# Fitting a helical minibinder to GemA

How can a small protein settle on a surface where greasy and charged side chains lie side by side? Covering the first kind releases water, while covering the second can be costly unless a polar partner is supplied. The GemA protein from Alphaproteobacteria poses this problem to a 75-residue minibinder with two helices.

Target sequence, possibly a single domain: MTSRRMTLAKIHIAKKDLGLSDDDYRFTLETVTGTDSCGNMSDRQLTKVLDHFKEKGWTPKKRQTFKAKSIHADVRLIYALWWDLHASGKLDCTKDQRRTALTRFVKRMTGIDNPEWLEGKNAQDIIEACKAMKKRKEK

Starting binder: SRAQTQRFIRMVQRNIREANREGIAAKRLVEKNERYVARRPSNWARRFLAYNQEKFEGLKQEYRLLKSILAALEA

All structures and outcomes here are computed, not measured, and real binding may differ. Each step makes one mutation in the current lead, the best binder so far.

## The flanks and the middle of helix 1

Problem 1. Predict the consequence of A72V, in helix 2, for target engagement.

Solution. Probably weaker engagement, so the starting binder stays the lead. Valine touches target Lys90 and Met133, as alanine does. Binder Leu73 gains a backbone hydrogen bond to target Arg136, but binder Ser68 loses its bond to the target's Lys90 backbone and its contact with Leu91. The branched side chain may crowd this spot.

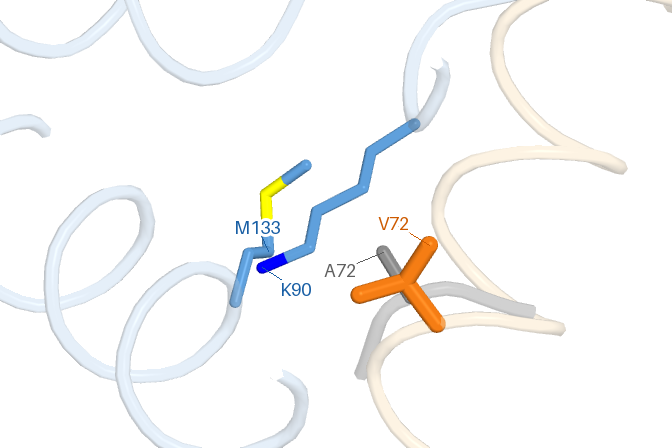
A72V beside target Lys90 and Met133, with the old side chain gray, the new one orange and target residues blue. Here and below, any dashes link polar atoms that lie close in one sampled model; only those that persist from model to model count as bonds in the text.

Problem 2. In which direction does N52M, in helix 2, push predicted binding?

Solution. Nowhere much, and it is not kept. Asparagine grazes target Thr31 and methionine rests against it more fully, but this small greasy contact seems to add little.

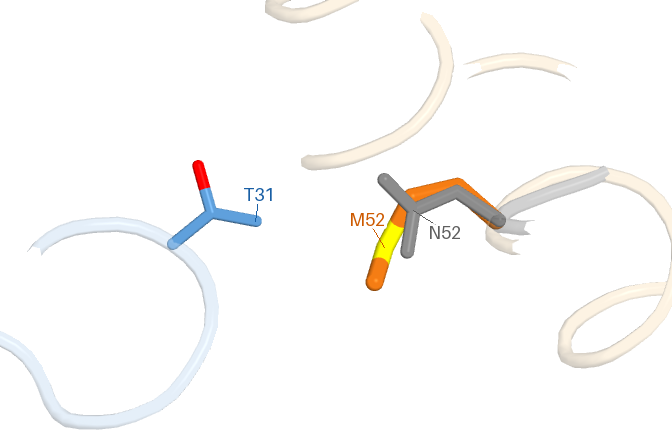
N52M with target Thr31.

Problem 3. Is N15F, in helix 1, expected to increase affinity?

Solution. Yes, an increase is expected, and this becomes the current lead. Asparagine lies against target Arg108 and hydrogen-bonds to its backbone. Phenylalanine gives up that bond but covers both Arg108 and Met109, while binder Phe8 gains contact with target Met109 and Ala132. This enlarged nonpolar patch apparently outweighs the further loss of binder Arg7's salt bridge to target Asp125 and binder Val12's contact with target Met109.

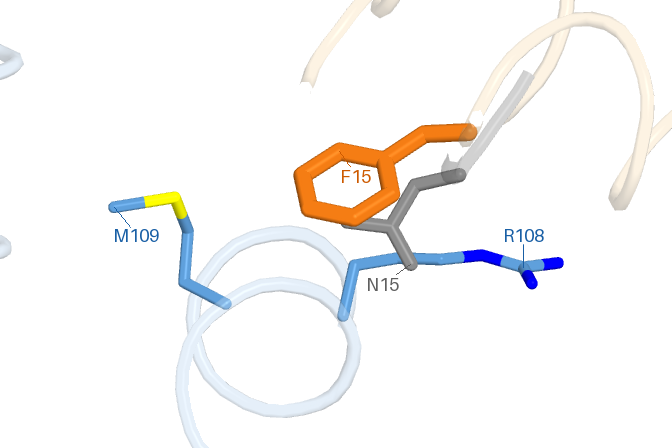
N15F with target Arg108 and Met109.

Problem 4. Explain briefly how L29T, in helix 1, changes modelled binding.

Solution. It leaves modelled binding about as is, and the lead stands. Leucine leans on target Thr31, which the shorter threonine scarcely reaches. As in step 2, contact there appears to matter little.

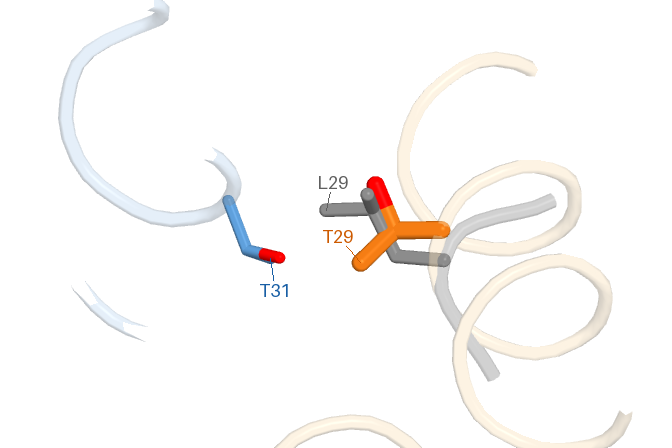
L29T with target Thr31.

## Around target Met109 and beyond

Problem 5. Predict the consequence of F8G, in helix 1, for target engagement.

Solution. Probably much weaker engagement, so Phe8 stays. Its ring spans target Met109, Glu128, Ala129 and Ala132, whereas the glycine variant cannot be placed on the target with confidence. Glycine likely removes an anchor and may also loosen the helix.

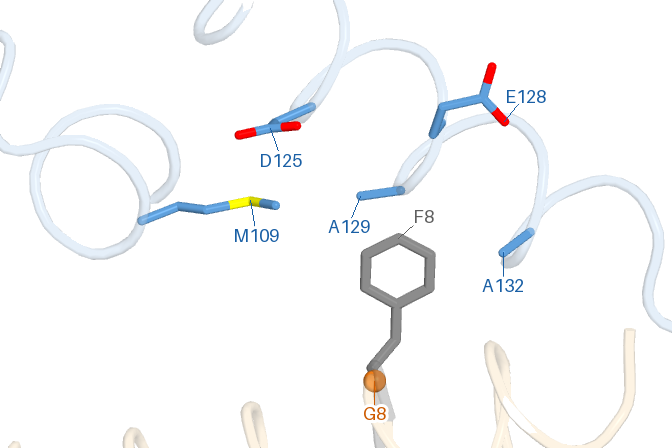
F8G with target Met109, Asp125, Glu128, Ala129 and Ala132.

Problem 6. In which direction does F15L, in helix 1, push predicted binding?

Solution. Sharply downward, and the lead is unchanged. Leucine still meets target Arg108 and Met109, but binder Phe8 loses touch with target Ala132. A flat ring may fill this space and support its neighbour better than a branched chain does.

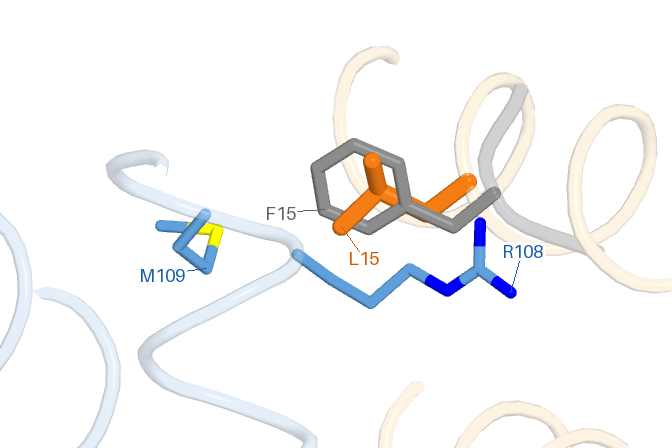
F15L with target Arg108 and Met109.

Problem 7. Is A19V, in helix 1, expected to increase affinity?

Solution. Yes, a gain is expected, and Val19 joins Phe15 in the current lead. Both alanine and valine only brush target Arg108. Target Arg104 trades a salt bridge with binder Glu62 for a hydrogen bond with binder Gln61. These contacts do not clearly explain the gain.

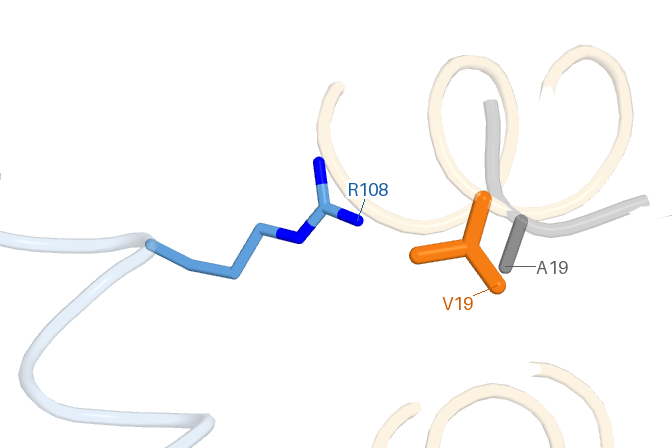
A19V with target Arg108.

Problem 8. Explain briefly how E74Q, at the end of helix 2, changes modelled binding.

Solution. Modelled binding hardly moves, so Glu74 remains. Neither side chain makes lasting contact with the target, which presumably makes the charge unimportant.

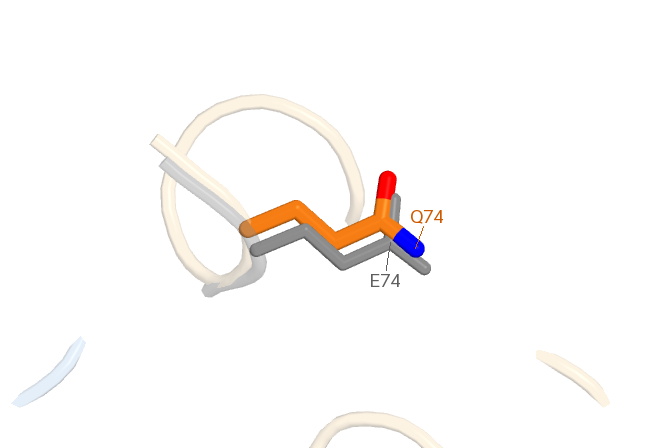
E74Q, with no target residue near enough to draw.

Problem 9. Predict the consequence of F15W, in helix 1, for target engagement.

Solution. Probably far weaker engagement, and Phe15 is retained. Tryptophan keeps the contacts with target Arg108 and Met109 and reaches Phe105 too, while distant binder Tyr36 no longer rests against target Asp24. The larger ring may fit awkwardly: touching more need not mean fitting better.

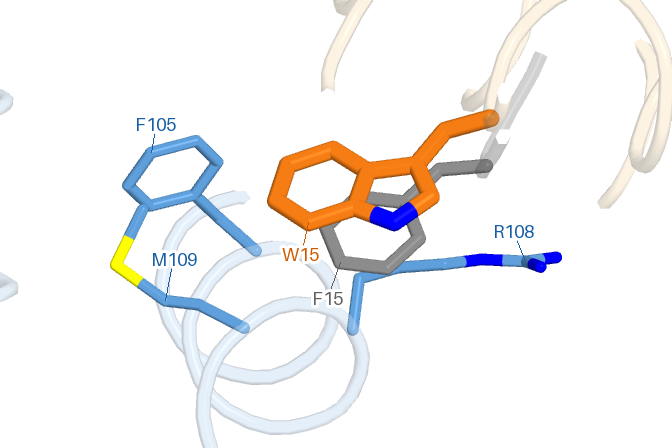
F15W with target Phe105, Arg108 and Met109.

Problem 10. In which direction does M11V, in helix 1, push predicted binding?

Solution. Downward, so Met11 stays. Its long, flexible side chain lies against target Met109, which valine only skims. The shorter side chain likely leaves this nonpolar patch partly uncovered.

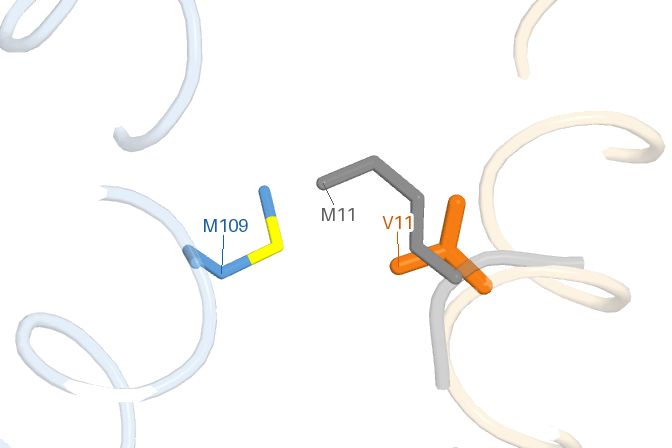
M11V with target Met109.

## Helix 2 and its neighbours on helix 1

Problem 11. Is S68N, in helix 2, expected to increase affinity?

Solution. No; a large decrease is expected, and the lead holds. Serine nestles against target Leu91 and Asp92 and hydrogen-bonds to the backbone of Lys90 and Asp92 in that loop. With asparagine, no reliable bound arrangement emerges. Its amide is plausibly too bulky for so close an approach.

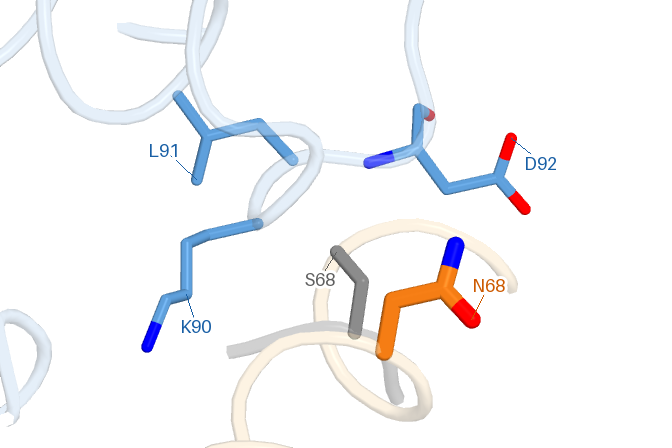
S68N, with the variant laid onto the earlier design's pose, beside target Lys90, Leu91 and Asp92.

Problem 12. Explain briefly how K32R, in helix 1, changes modelled binding.

Solution. It leaves modelled binding roughly level and is not adopted. Arginine keeps lysine's contact with target Phe27 but not its salt bridge to Glu30, while binder Gln4 gains a hydrogen bond to target Glu128. Either these changes cancel or neither matters much.

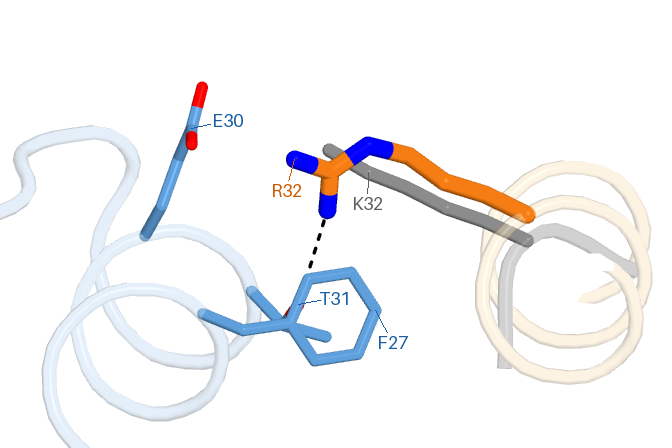
K32R with target Phe27, Glu30 and Thr31.

Problem 13. Predict the consequence of L66V, in helix 2, for target engagement.

Solution. Probably weaker engagement, so Leu66 stays. Leucine just reaches target Phe105, and valine makes no persistent contact. Target Arg104 also switches from binder Gln61 back to Glu62. Valine's shorter reach and poorer fit in helices could both contribute.

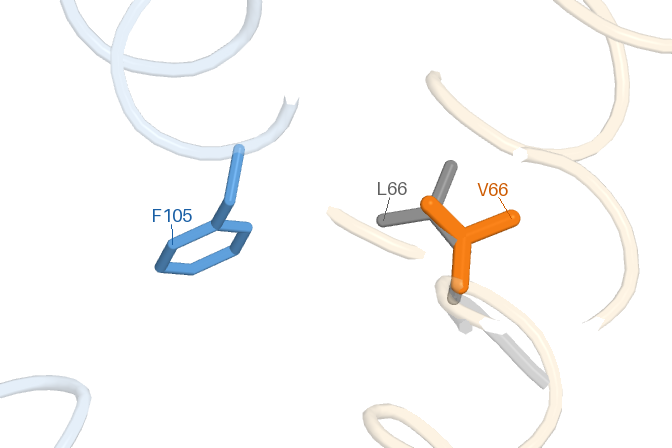
L66V with target Phe105.

Problem 14. In which direction does F15L push predicted binding now that the lead carries Val19?

Solution. Downward again, though less steeply, and Phe15 stays. Leucine keeps the contacts with target Arg108 and Met109, while binder Val19 settles against target Arg108 and binder Leu66 against target Phe105. These neighbours may partly make up for the missing ring.

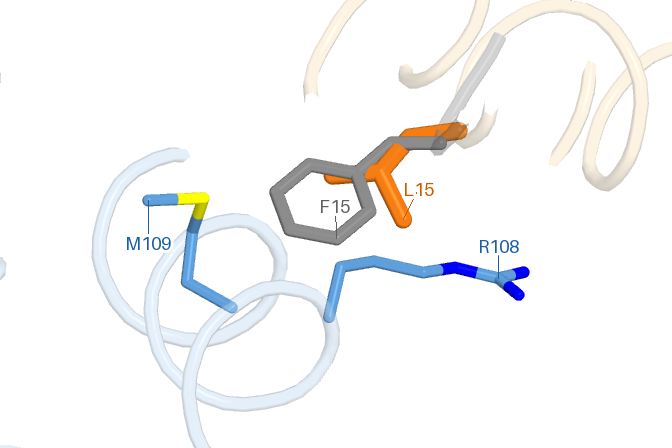
F15L with target Arg108 and Met109.

Problem 15. Is L65I, in helix 2, expected to increase affinity?

Solution. No; a decrease is expected, so Leu65 remains. Leucine sits among target Trp82, Leu91 and Ala101. Isoleucine adds target Asp92 and Cys93, and binder Ile69 now meets target Trp82, but binder Gln61 loses its hydrogen bond to target Arg104. Branching nearer the backbone may shift how the helix sits.

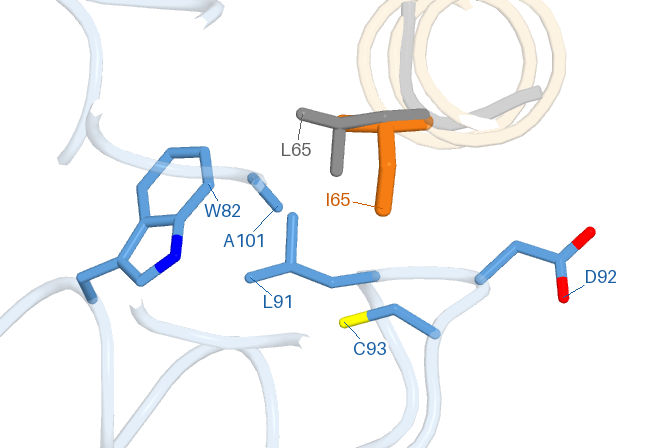
L65I with target Trp82, Leu91, Asp92, Cys93 and Ala101.

Problem 16. Explain briefly how E62L, in helix 2, changes modelled binding.

Solution. It severely erodes modelled binding and is dropped. Both side chains lie along target Arg104, but only glutamate forms a salt bridge with target Arg108. Binder Leu66 gains contact with target Phe105, which seems poor compensation for removing a negative charge beside the arginines.

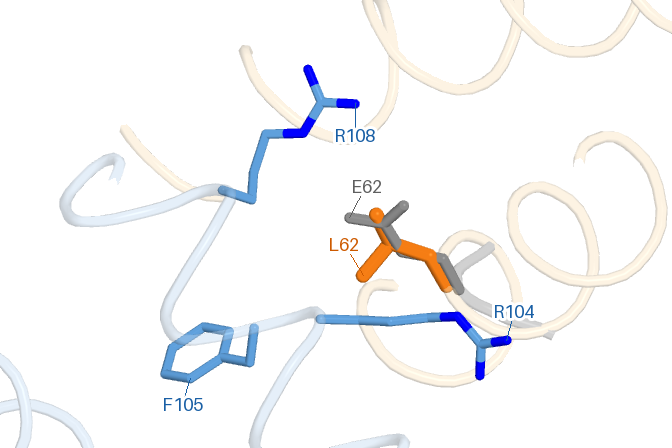
E62L with target Arg104, Phe105 and Arg108.

## On either side of the binder's loop

Problem 17. Predict the consequence of N33R, in helix 1, for target engagement.

Solution. Probably stronger engagement, making this the current lead. Asparagine touches target Phe27, yet arginine has no stable target contact. Binder Lys32 lets go of target Phe27 and Glu30, and binder Tyr36 loses its hydrogen bond to the target's Asp23 backbone. Instead, binder Trp44 meets target Glu30 and binder Tyr51 meets target Phe27. The benefit may come indirectly from this rearrangement.

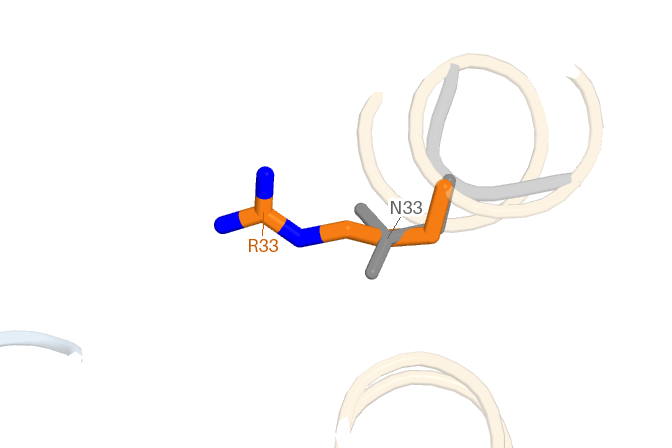
N33R, with the old binder laid onto the new pose and no target residue near enough to draw.

Problem 18. In which direction does W44L, in helix 2, push predicted binding?

Solution. Essentially nowhere, so Trp44 stays. Tryptophan rests against target Glu30, while leucine finds no steady partner. In this arrangement the ring seems to contribute little.

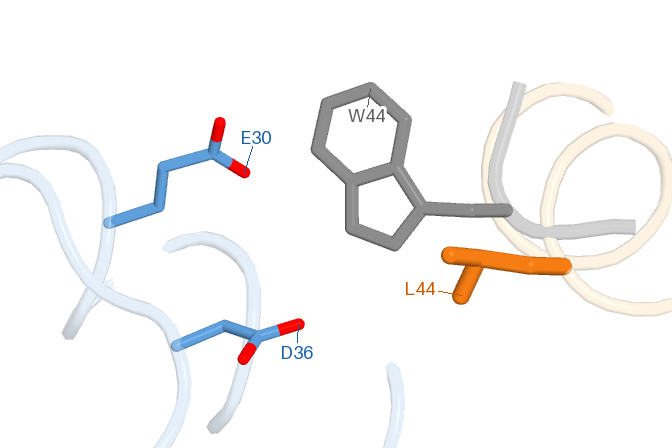
W44L with target Glu30 and Asp36.

## What the GemA surface wants

The best design carries N15F, A19V and N33R. It has a confidently modelled interface and is predicted to bind far better than the starting binder.

Final binder: SRAQTQRFIRMVQRFIREVNREGIAAKRLVEKRERYVARRPSNWARRFLAYNQEKFEGLKQEYRLLKSILAALEA

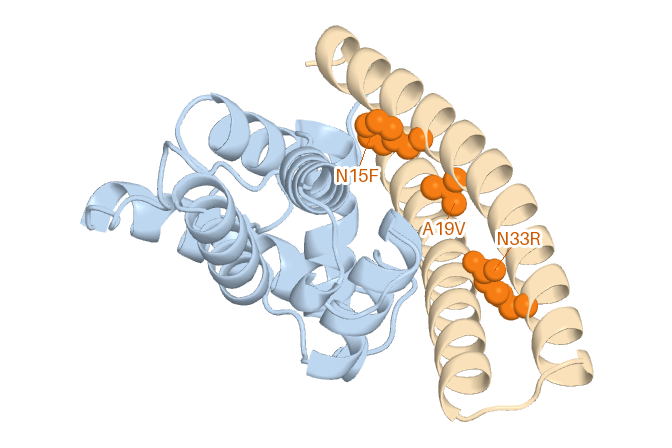
The whole final complex, with the target pale blue, the binder pale orange and side chains that differ from the start as orange spheres.

On binder helix 1, the predictions favor a nonpolar cluster over target Met109: a ring at position 8, methionine's reach at 11, and phenylalanine at 15, where leucine and tryptophan both fall short. Target Arg108 calls for negative charge, supplied by binder Glu18, Glu22 and Glu62, of which only Glu62 is tested.

On helix 2, they favor leucine at 65 against target Trp82, Leu91 and Ala101, leucine at 66, a small hydrogen-bonding serine at 68 beside the target's loop, and alanine at 72. Binder Ile69 and Leu73, both untested, extend the nonpolar face across target Met133. Val19 and Arg33 are also favored, apparently for indirect reasons, while binder positions 29, 32, 44, 52 and 74 tolerate the mutations tried.

The predictions argue against stripping the side chain at binder position 8, making 62 greasy, enlarging 68 or 72, and placing side chains that branch next to the backbone at 11, 65 or 66.